# Substitutions in a nanobody against the putative transcription regulator ChrR

The target was the bacterial putative transcription negative regulator ChrR.

Target sequence: MDKPLVFPALLSNPRQWDDRDWEPFREGIEISWVHRPDSEEGPSSAFLRYGPGASVPAHQHPAFEYILVLEGSQTDDNGCHQAGSLVINPPGTGHAVRSEEGCLVLAIWEQPVRFTKTTS

Starting nanobody, numbered sequentially rather than by an antibody scheme: EVQLVESGGGLVQAGGSLRLSCAASGFTFSDYIMYWYRQAPGKEREWVAAIFESGSPYYADSVKGRFTISRDNSKNTVYLQMNSLKPEDTAVYYCNVLSQSGDIPGYNYWGQGTQVTVSS

Predicted complex (target, then binder):
């Protein structure tokens, strides 16, 4: 990406961007990358589309994570965040997230998040 | 270190079939979602298929019914069976893992790619 990218009316008409390339990210969650991470510590950003009841398991933030809720709502330990909310997760924090009704968010990561290692 | 090595590309007539393989190492393969992407000349890389750790497959609309993704966790290998190939399928095909849990950092890891050329 070597030019500015503009999303006009993102807050008032976020559904105009539904005609993007969506790919599976987790069960019930799709991702559409705006900027993919291209290094171990590189920044990235994406739209995330949660279906009803979808969740992201506990994960750690090695750097700032910014979540702008565009439609629906997203719940974490700090409450239920409706459309129009900006959630900022500082380095060293961790959380799990769910969306009962489903949501569309813009996520911006200074560095990729780290999920807890699964043990059997 | 994470390594992904694609193979099985080649030149094939329209209507033909190819089977791609991606050998993975450096992580606990069975814990991760594996992806196939492709990139045609002058175009952005696009998602083709994904297979979850459970074995559940997902496909882009353009390849549904023609392509089949599978995995063999005993060989740390993901496969893409491509049938009824069209000239529009001509691209470099890439294997990808996005760390979302487990024993590798939260990065995208890509293979070197394998060329698929479909002649009309």
């Amino acid at each position: 990406m070597d030019k500015p990218l503009v999303f006009p009316a993102l807050l008032s008409n976020p559904r105009q961007w539904d005609d993007r390339d969506w790919e599976p990210f987790r069960e019930g969650i799709e991702i559409s990358w705006v900027h993919r991470p291209d290094s171990e510590e590189g920044p990235s950003s994406a739209f995330l589309r949660y279906g009803p009841g979808a969740s992201v398991p506990a994960h750690q933030h090695p750097a700032f994570e910014y979540i702008l809720v565009l439609e629906g709502s997203q719940t974490d330990d700090n409450g239920c965040h409706q459309a129009g909310s900006l959630v900022i997760n500082p380095p060293g924090t961790g959380h799990a997230v769910r969306s009962e009704e489903g949501c569309l968010v813009l996520a911006i990561w200074e560095q990729p998040v780290r999920f807890t290692k699964t043990t059997s | 270190e994470v390594q992904l090595v694609e193979s099985g590309g080649g030149l094939v007539q329209a209507g033909g079939s190819l089977r791609l393989s991606c050998a993975a190492s450096g992580f606990t393969f069975s814990d991760y979602i594996m992806y196939w992407y492709r990139q045609a000349p002058g175009k952005e890389r696009e998602w083709v298929a994904a297979i979850f750790e459970s074995g559940s497959p997902y496909y882009a609309d353009s390849v549904k019914g023609r392509f089949t993704i599978s995995r063999d966790n005993s060989k740390n290998t993901v496969y893409l069976q491509m049938n009824s190939l069209k000239p529009e399928d001509t691209a470099v095909y890439y294997c990808n893992v996005l760390s979302q849990s487990g024993d590798i950092p939260g990065y995208n890891y890509w293979g070197q790619g394998t060329q698929v050329t479909v002649s009309s």

All structures and binding changes here came from computer predictions of each variant's interface, and none was measured.

## Step 1: A50->L

A50->L, in CDR2, was predicted to weaken binding severely. The original alanine only grazed the target's P24, and with leucine there was no reliable placement of the nanobody. The binder's W47, F52 and Y58 already lay against that proline, so a larger, branched side chain probably had too little room. The starting design remained the parent.

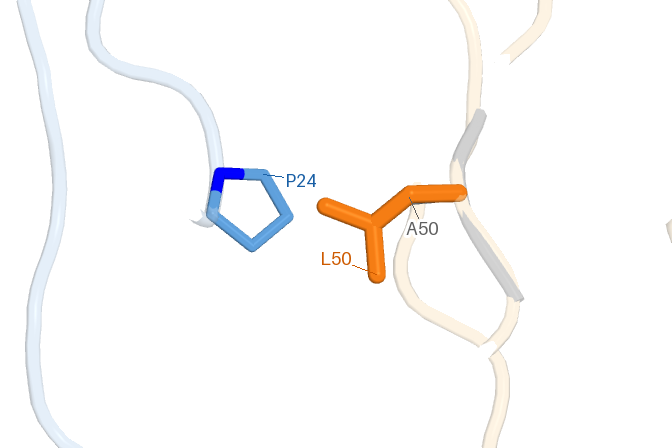
A50->L near the target's P24, with the variant overlaid on the parent's pose, the old side chain in gray, the new one in orange and the target in blue. Only one of the repeated predictions is pictured each time, with dashes for its possible hydrogen bonds; the discussion ignores those that don't recur across predictions.

## Step 2: I104->M/N108->Q

The CDR3 pair I104->M/N108->Q was expected to give a stronger binder. N108 had only brushed the target's R36 and P37, whereas Q108 formed a hydrogen bond to R36. Glutamine carries the same amide one carbon farther out, which may have brought it within reach of the arginine.

Neither isoleucine nor methionine at 104 made a lasting contact at this stage, and the nanobody shifted on the target. The new hydrogen bond was a tempting explanation, but the substitutions were never tested apart. Both went into the new parent.

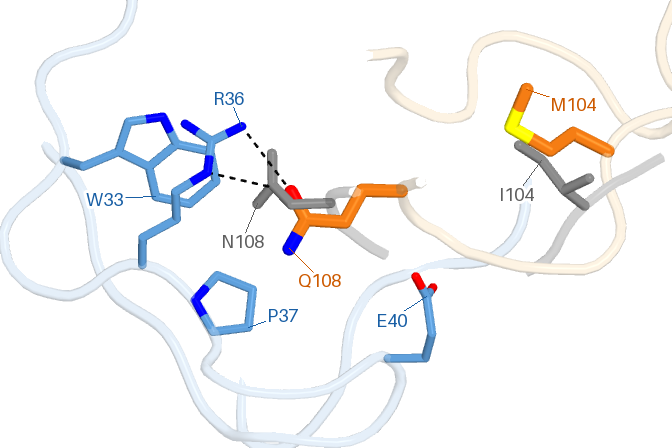
I104->M/N108->Q with the target's W33, R36, P37 and E40.

## Step 3: Y107->N

Y107->N, also in CDR3, was predicted to stabilize the complex. The tyrosine had rested against the target's W33 and P112, and its backbone had hydrogen-bonded to E40. Asparagine retained only the P112 contact, and the pose moved again.

These local losses did not explain the gain. Possibly removing a bulky ring let the rest of the loop settle more comfortably. N107 was carried forward.

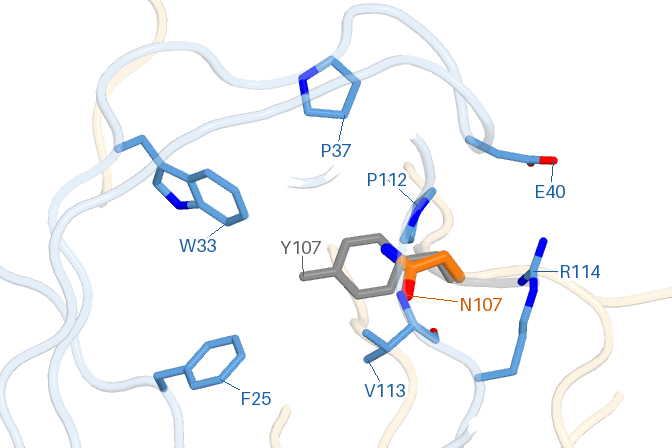
Y107->N with target residues including W33, E40, P112 and V113.

## Step 4: Y35->V/S101->D

With Y35->V in CDR1 and S101->D in CDR3, the nanobody was far less likely to bind, by the model. Y35 had hydrogen-bonded to the target backbone at P24 and F25, while S101 had made only glancing contact with F115. The variant had no dependable pose.

Valine lacks both the length and the hydroxyl of tyrosine, and aspartate added a charge near a hydrophobic ring. Either could have been responsible, and neither was kept.

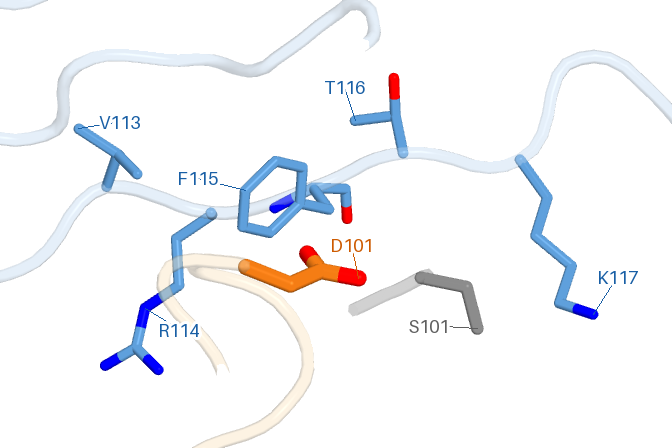
The S101->D substitution near the target's V113, R114 and F115, with the variant overlaid on the parent's pose.

## Step 5: L98->Y

L98->Y in CDR3 was predicted to strengthen binding. Leucine had lain against the target's F25, and tyrosine kept that contact while also reaching W33. A broad aromatic ring plausibly suited this pair of aromatic neighbors better than a shorter aliphatic chain.

The effects spread beyond the substituted residue. As the pose adjusted, the binder's V2, F27 and Y32 closed in on the target's F115, although Y35 gave up its hydrogen bond to the F25 backbone. Part of the gain may therefore have come from covering F115. This variant became the parent.

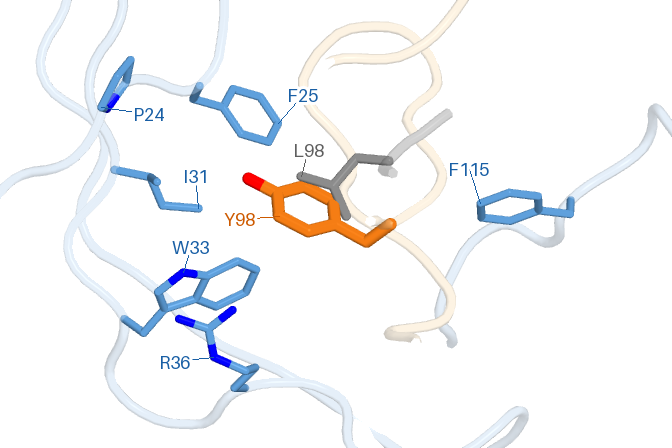
L98->Y with target residues including F25, W33 and F115.

## Step 6: D103->S

The CDR3 substitution D103->S was expected to make a much weaker binder. In the parent, D103 sat against the target's V56 and hydrogen-bonded to H59, though it also lay near the similarly charged E65. Serine lost these interactions and merely skimmed F115.

Nearby, the binder's S99 lost its hydrogen bond to the target's V113 backbone and its contact with F115, and S101 came away from V113. The aspartate apparently helped position this stretch of CDR3, which seemed to outweigh any repulsion from E65. D103 stayed.

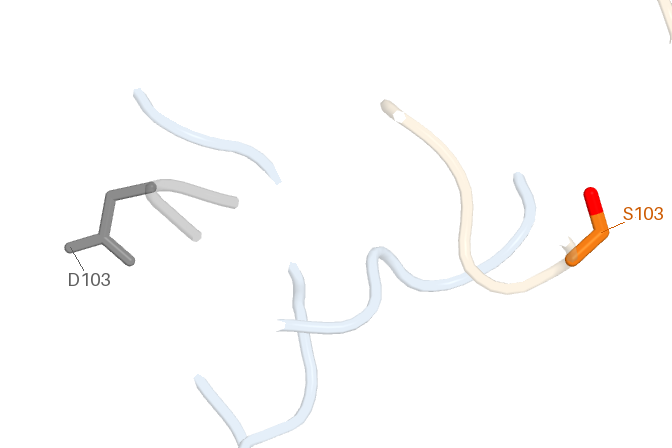
D103->S with the parent overlaid on the variant's pose and no target residue near enough to show.

## Step 7: F52->V

Shrinking a CDR2 residue with F52->V was predicted to destabilize the complex greatly. Phenylalanine had spanned the target's P24 and R26, but valine reached only P24. The framework residue Y37 also stopped packing against the target's E23.

A flat ring can lie along both a proline and an arginine side chain. Valine was still hydrophobic, but probably too small to cover this part of the strand. The parent was unchanged.

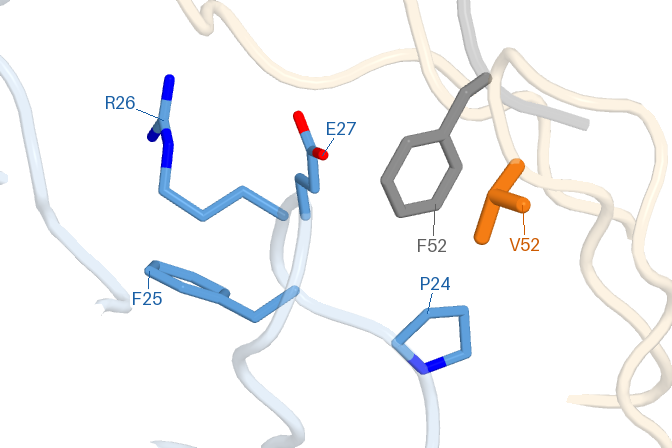
F52->V beside the target's P24, F25, R26 and E27.

## Step 8: P105->F

P105->F made binding much less likely, by the model. This CDR3 proline had nestled against the target's W33 and W109, with a backbone-to-backbone hydrogen bond to V113. With phenylalanine, the complex could not be modelled with confidence.

Proline offers a compact surface to tryptophan rings and also restricts the backbone. Phenylalanine may have crowded the site, loosened the loop or both, and it was discarded.

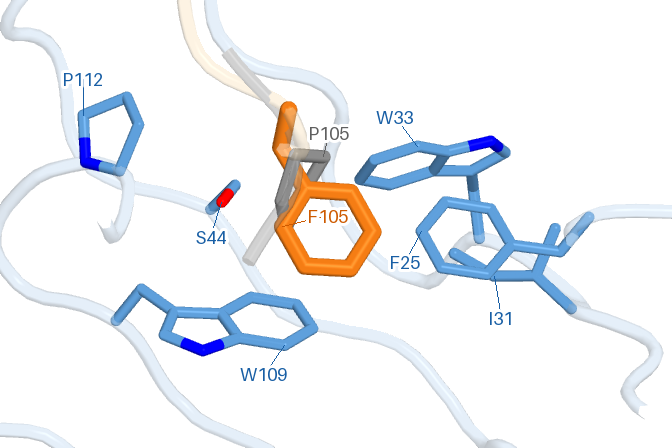
P105->F with target residues including F25, W33, W109 and P112.

## Step 9: G26->K

G26->K in CDR1 was predicted to leave binding essentially unchanged. Neither glycine nor lysine held a persistent contact with the target, so the added charge presumably faced solvent. With no advantage to the lysine, the parent kept G26.

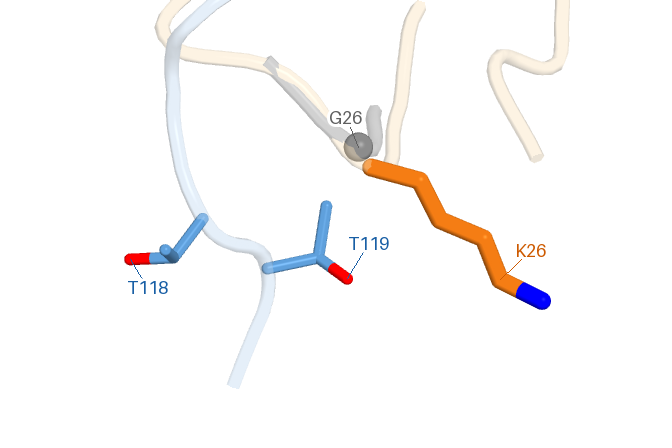
G26->K with the target's T118 and T119.

## Step 10: S99->G/Q100->F

Changing adjacent CDR3 residues with S99->G/Q100->F was predicted to weaken binding sharply. S99 had hydrogen-bonded to the target's V113 backbone and touched F115. Q100 had lain against the target's F25 and hydrogen-bonded to its backbone. No trustworthy pose emerged for the variant.

Both polar side chains were removed at once, and glycine probably made the loop more flexible as well. Their separate effects could not be distinguished, and the pair was dropped.

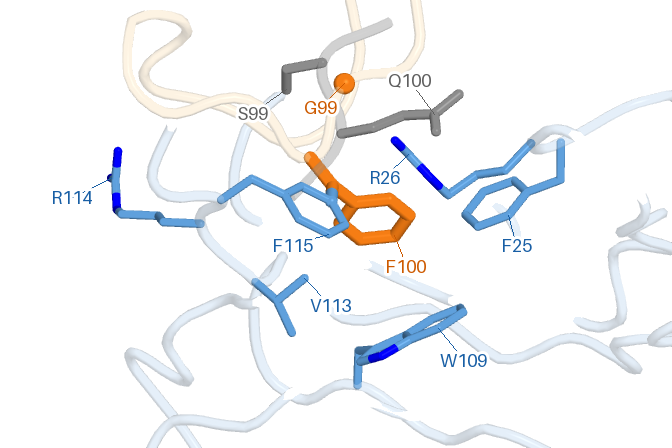
S99->G/Q100->F with target residues including F25, V113 and F115.

## Step 11: F52->D

The F52->D variant was expected to be a far weaker binder. Where the CDR2 ring had covered the target's P24 and R26, aspartate found no stable partner, and the nanobody adopted a different pose.

A salt bridge to R26 might have seemed possible, but none appeared. Together with the valine result, this suggested that the site needed a broad nonpolar surface more than a complementary charge. F52 was retained.

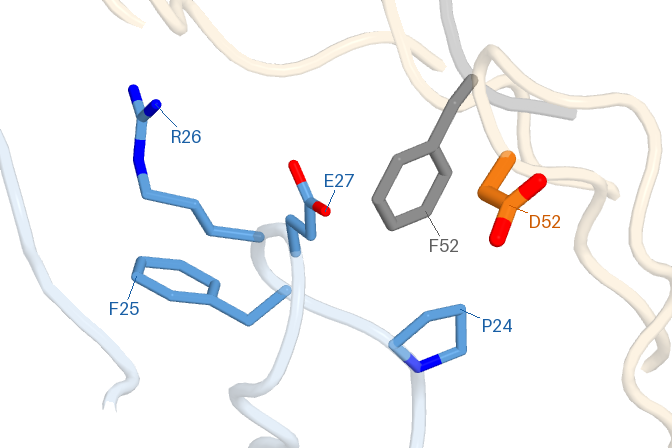
F52->D with the target's P24, F25, R26 and E27.

## Step 12: D103->N

D103->N was predicted to destabilize the complex substantially. The CDR3 aspartate had contacted the target's V56 and H59, while the asparagine variant could not be placed reliably at all.

Asparagine nearly matches aspartate in shape and would have removed the repulsion from the target's E65. Since both neutral replacements fared badly, the carboxylate itself probably mattered, perhaps as a hydrogen bond acceptor for H59. The parent again kept D103.

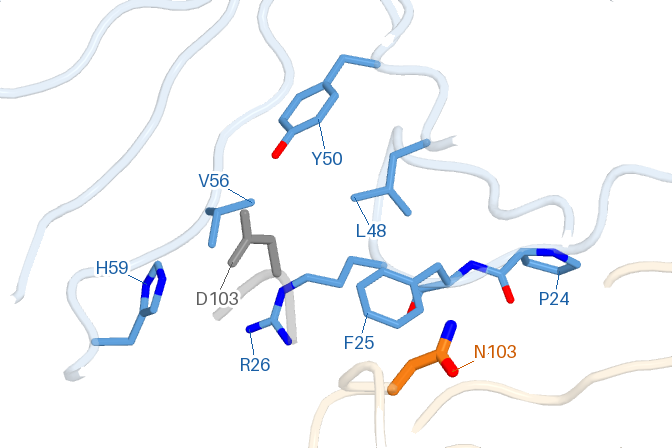
D103->N near target residues including Y50, V56 and H59, with the variant overlaid on the parent's pose.

## Step 13: F52->L/Q100->F

Combining F52->L in CDR2 with Q100->F in CDR3 left the nanobody much less likely to bind, by the model. Leucine touched the target's E27 instead of P24 and R26. F100 lost the glutamine's hydrogen bond to the F25 backbone, but packed against F25, W109, P112, V113 and F115 and made a main-chain hydrogen bond with F115.

In the shifted pose, the binder's I33 gained contact with the target's F25, while V2, F27 and Y32 all let go of F115. One richly connected residue evidently did not make up for the losses elsewhere. Neither substitution was tested alone, so the cost could not be assigned to either, and neither was adopted.

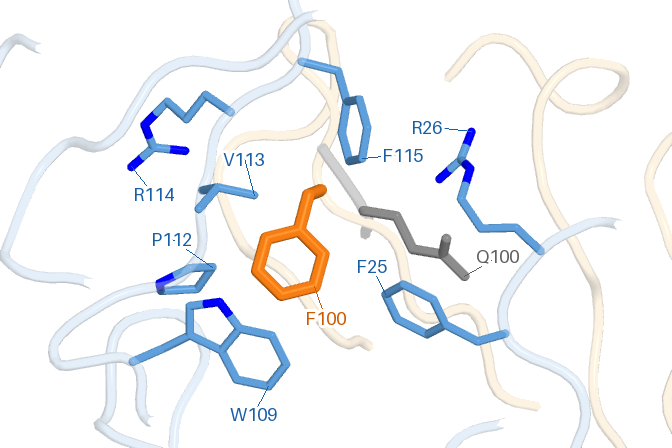
The Q100->F substitution with target residues including F25, W109, V113 and F115.

## Step 14: G26->Q

G26->Q in CDR1 was predicted to weaken binding considerably. Like the glycine, glutamine made no consistent target contact. Elsewhere, the binder's Q100 picked up the target's R26, but F27 lost F115 and S99 lost its hydrogen bond to the V113 backbone.

Lysine had been tolerated here, so a simple need for glycine did not fit. The contacts did not reveal why glutamine behaved differently. G26 remained.

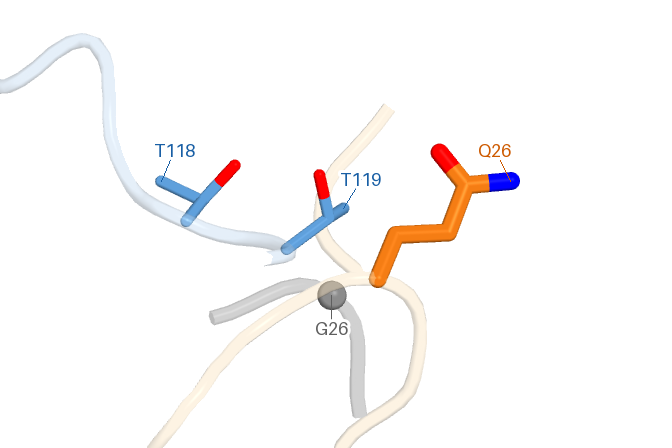
G26->Q with the target's T118 and T119.

## Step 15: F27->W

Enlarging the neighboring CDR1 residue with F27->W was expected to produce a much weaker binder. Phenylalanine had packed against the target's F115, whereas tryptophan held no lasting contact. The pose shifted, and the binder's V2, Y32 and V97 also lost F115, although its Y109 gained the target's E40.

The larger ring probably did not fit the cluster around F115 and disturbed it as a whole. The parent kept F27.

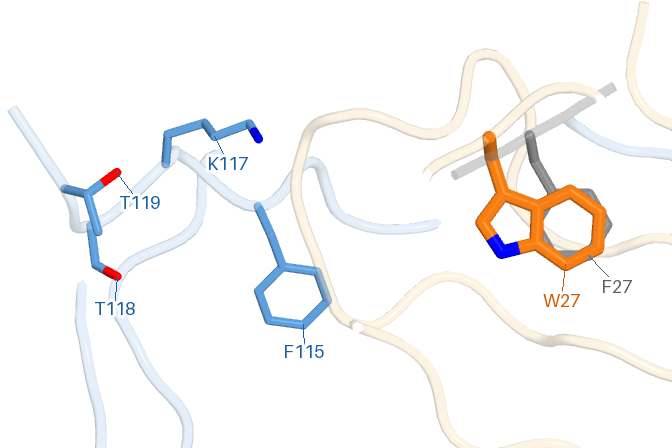
F27->W with the target's F115, K117, T118 and T119.

## Step 16: P105->L

P105->L in CDR3 was predicted to destabilize the complex severely. Leucine preserved neither the proline's packing on the target's W33 and W109 nor its backbone hydrogen bond with V113. The nanobody moved, and its V2, F27 and Y32 came off the target's F115.

Both aromatic and aliphatic replacements had now fared poorly, suggesting that proline's shape and rigidity mattered beyond its hydrophobicity. P105 stayed.

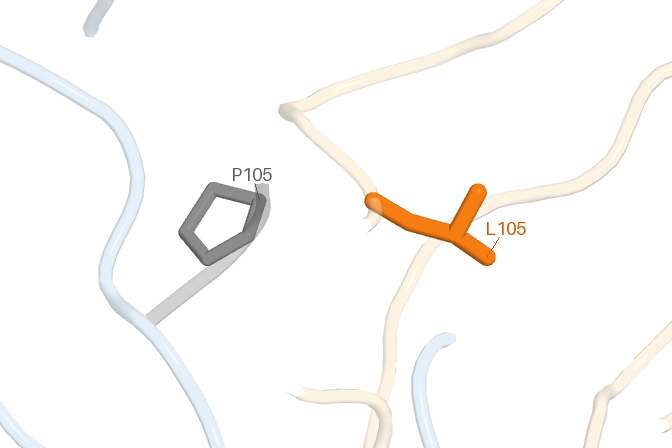
P105->L with the parent overlaid on the variant's pose and no target residue close enough to appear.

## The resulting design

The best design was the parent established in step 5, carrying L98->Y/I104->M/Y107->N/N108->Q, all in CDR3. It was expected to be a far stronger binder than the starting nanobody, and its interface was modelled with confidence.

Final sequence: EVQLVESGGGLVQAGGSLRLSCAASGFTFSDYIMYWYRQAPGKEREWVAAIFESGSPYYADSVKGRFTISRDNSKNTVYLQMNSLKPEDTAVYYCNVYSQSGDMPGNQYWGQGTQVTVSS

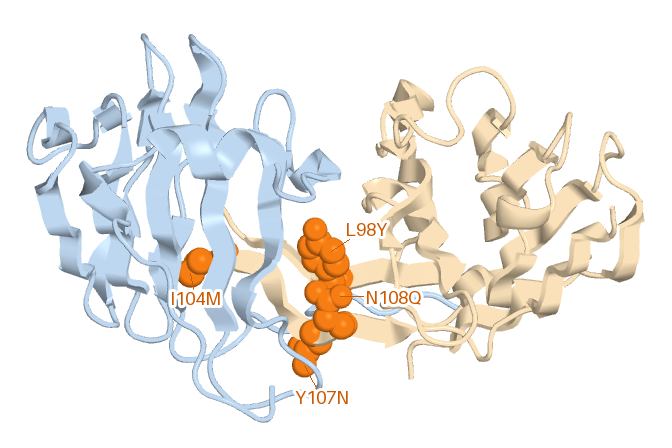
The complete final complex, with the target in pale blue, the nanobody in pale orange and the substituted side chains as orange spheres.

## What this target wants from a binder

The predictions favored aromatic coverage of the target's E23 to R26 strand. The binder's W47, F52 and Y58 lay over P24, Y35 hydrogen-bonded to its backbone, and Y37 bonded to E23 and R36. Position 50 did better with alanine than leucine, and position 52 did best with phenylalanine.

In CDR3, the predictions favored tyrosine at 98 against the target's F25 and W33, proline at 105 between W33 and W109, aspartate at 103 for H59, and asparagine over tyrosine at 107. S99 and Q100 supplied hydrogen bonds to the target backbone. Q108 reached the target's R36 and M104 eventually lay against H59, H61, P62, W109 and V113, though these substitutions were supported only as a pair.

The target's F115 was enclosed by the binder's V2, F27, Y32, V97, S99 and Y109, and several variants with much weaker predicted binding lost part of that cover. The predictions argued against enlarging F27, shrinking or charging F52, neutralizing D103 and replacing P105. They also warned against assuming that a position outside the interface, such as the binder's G26, would accept any side chain.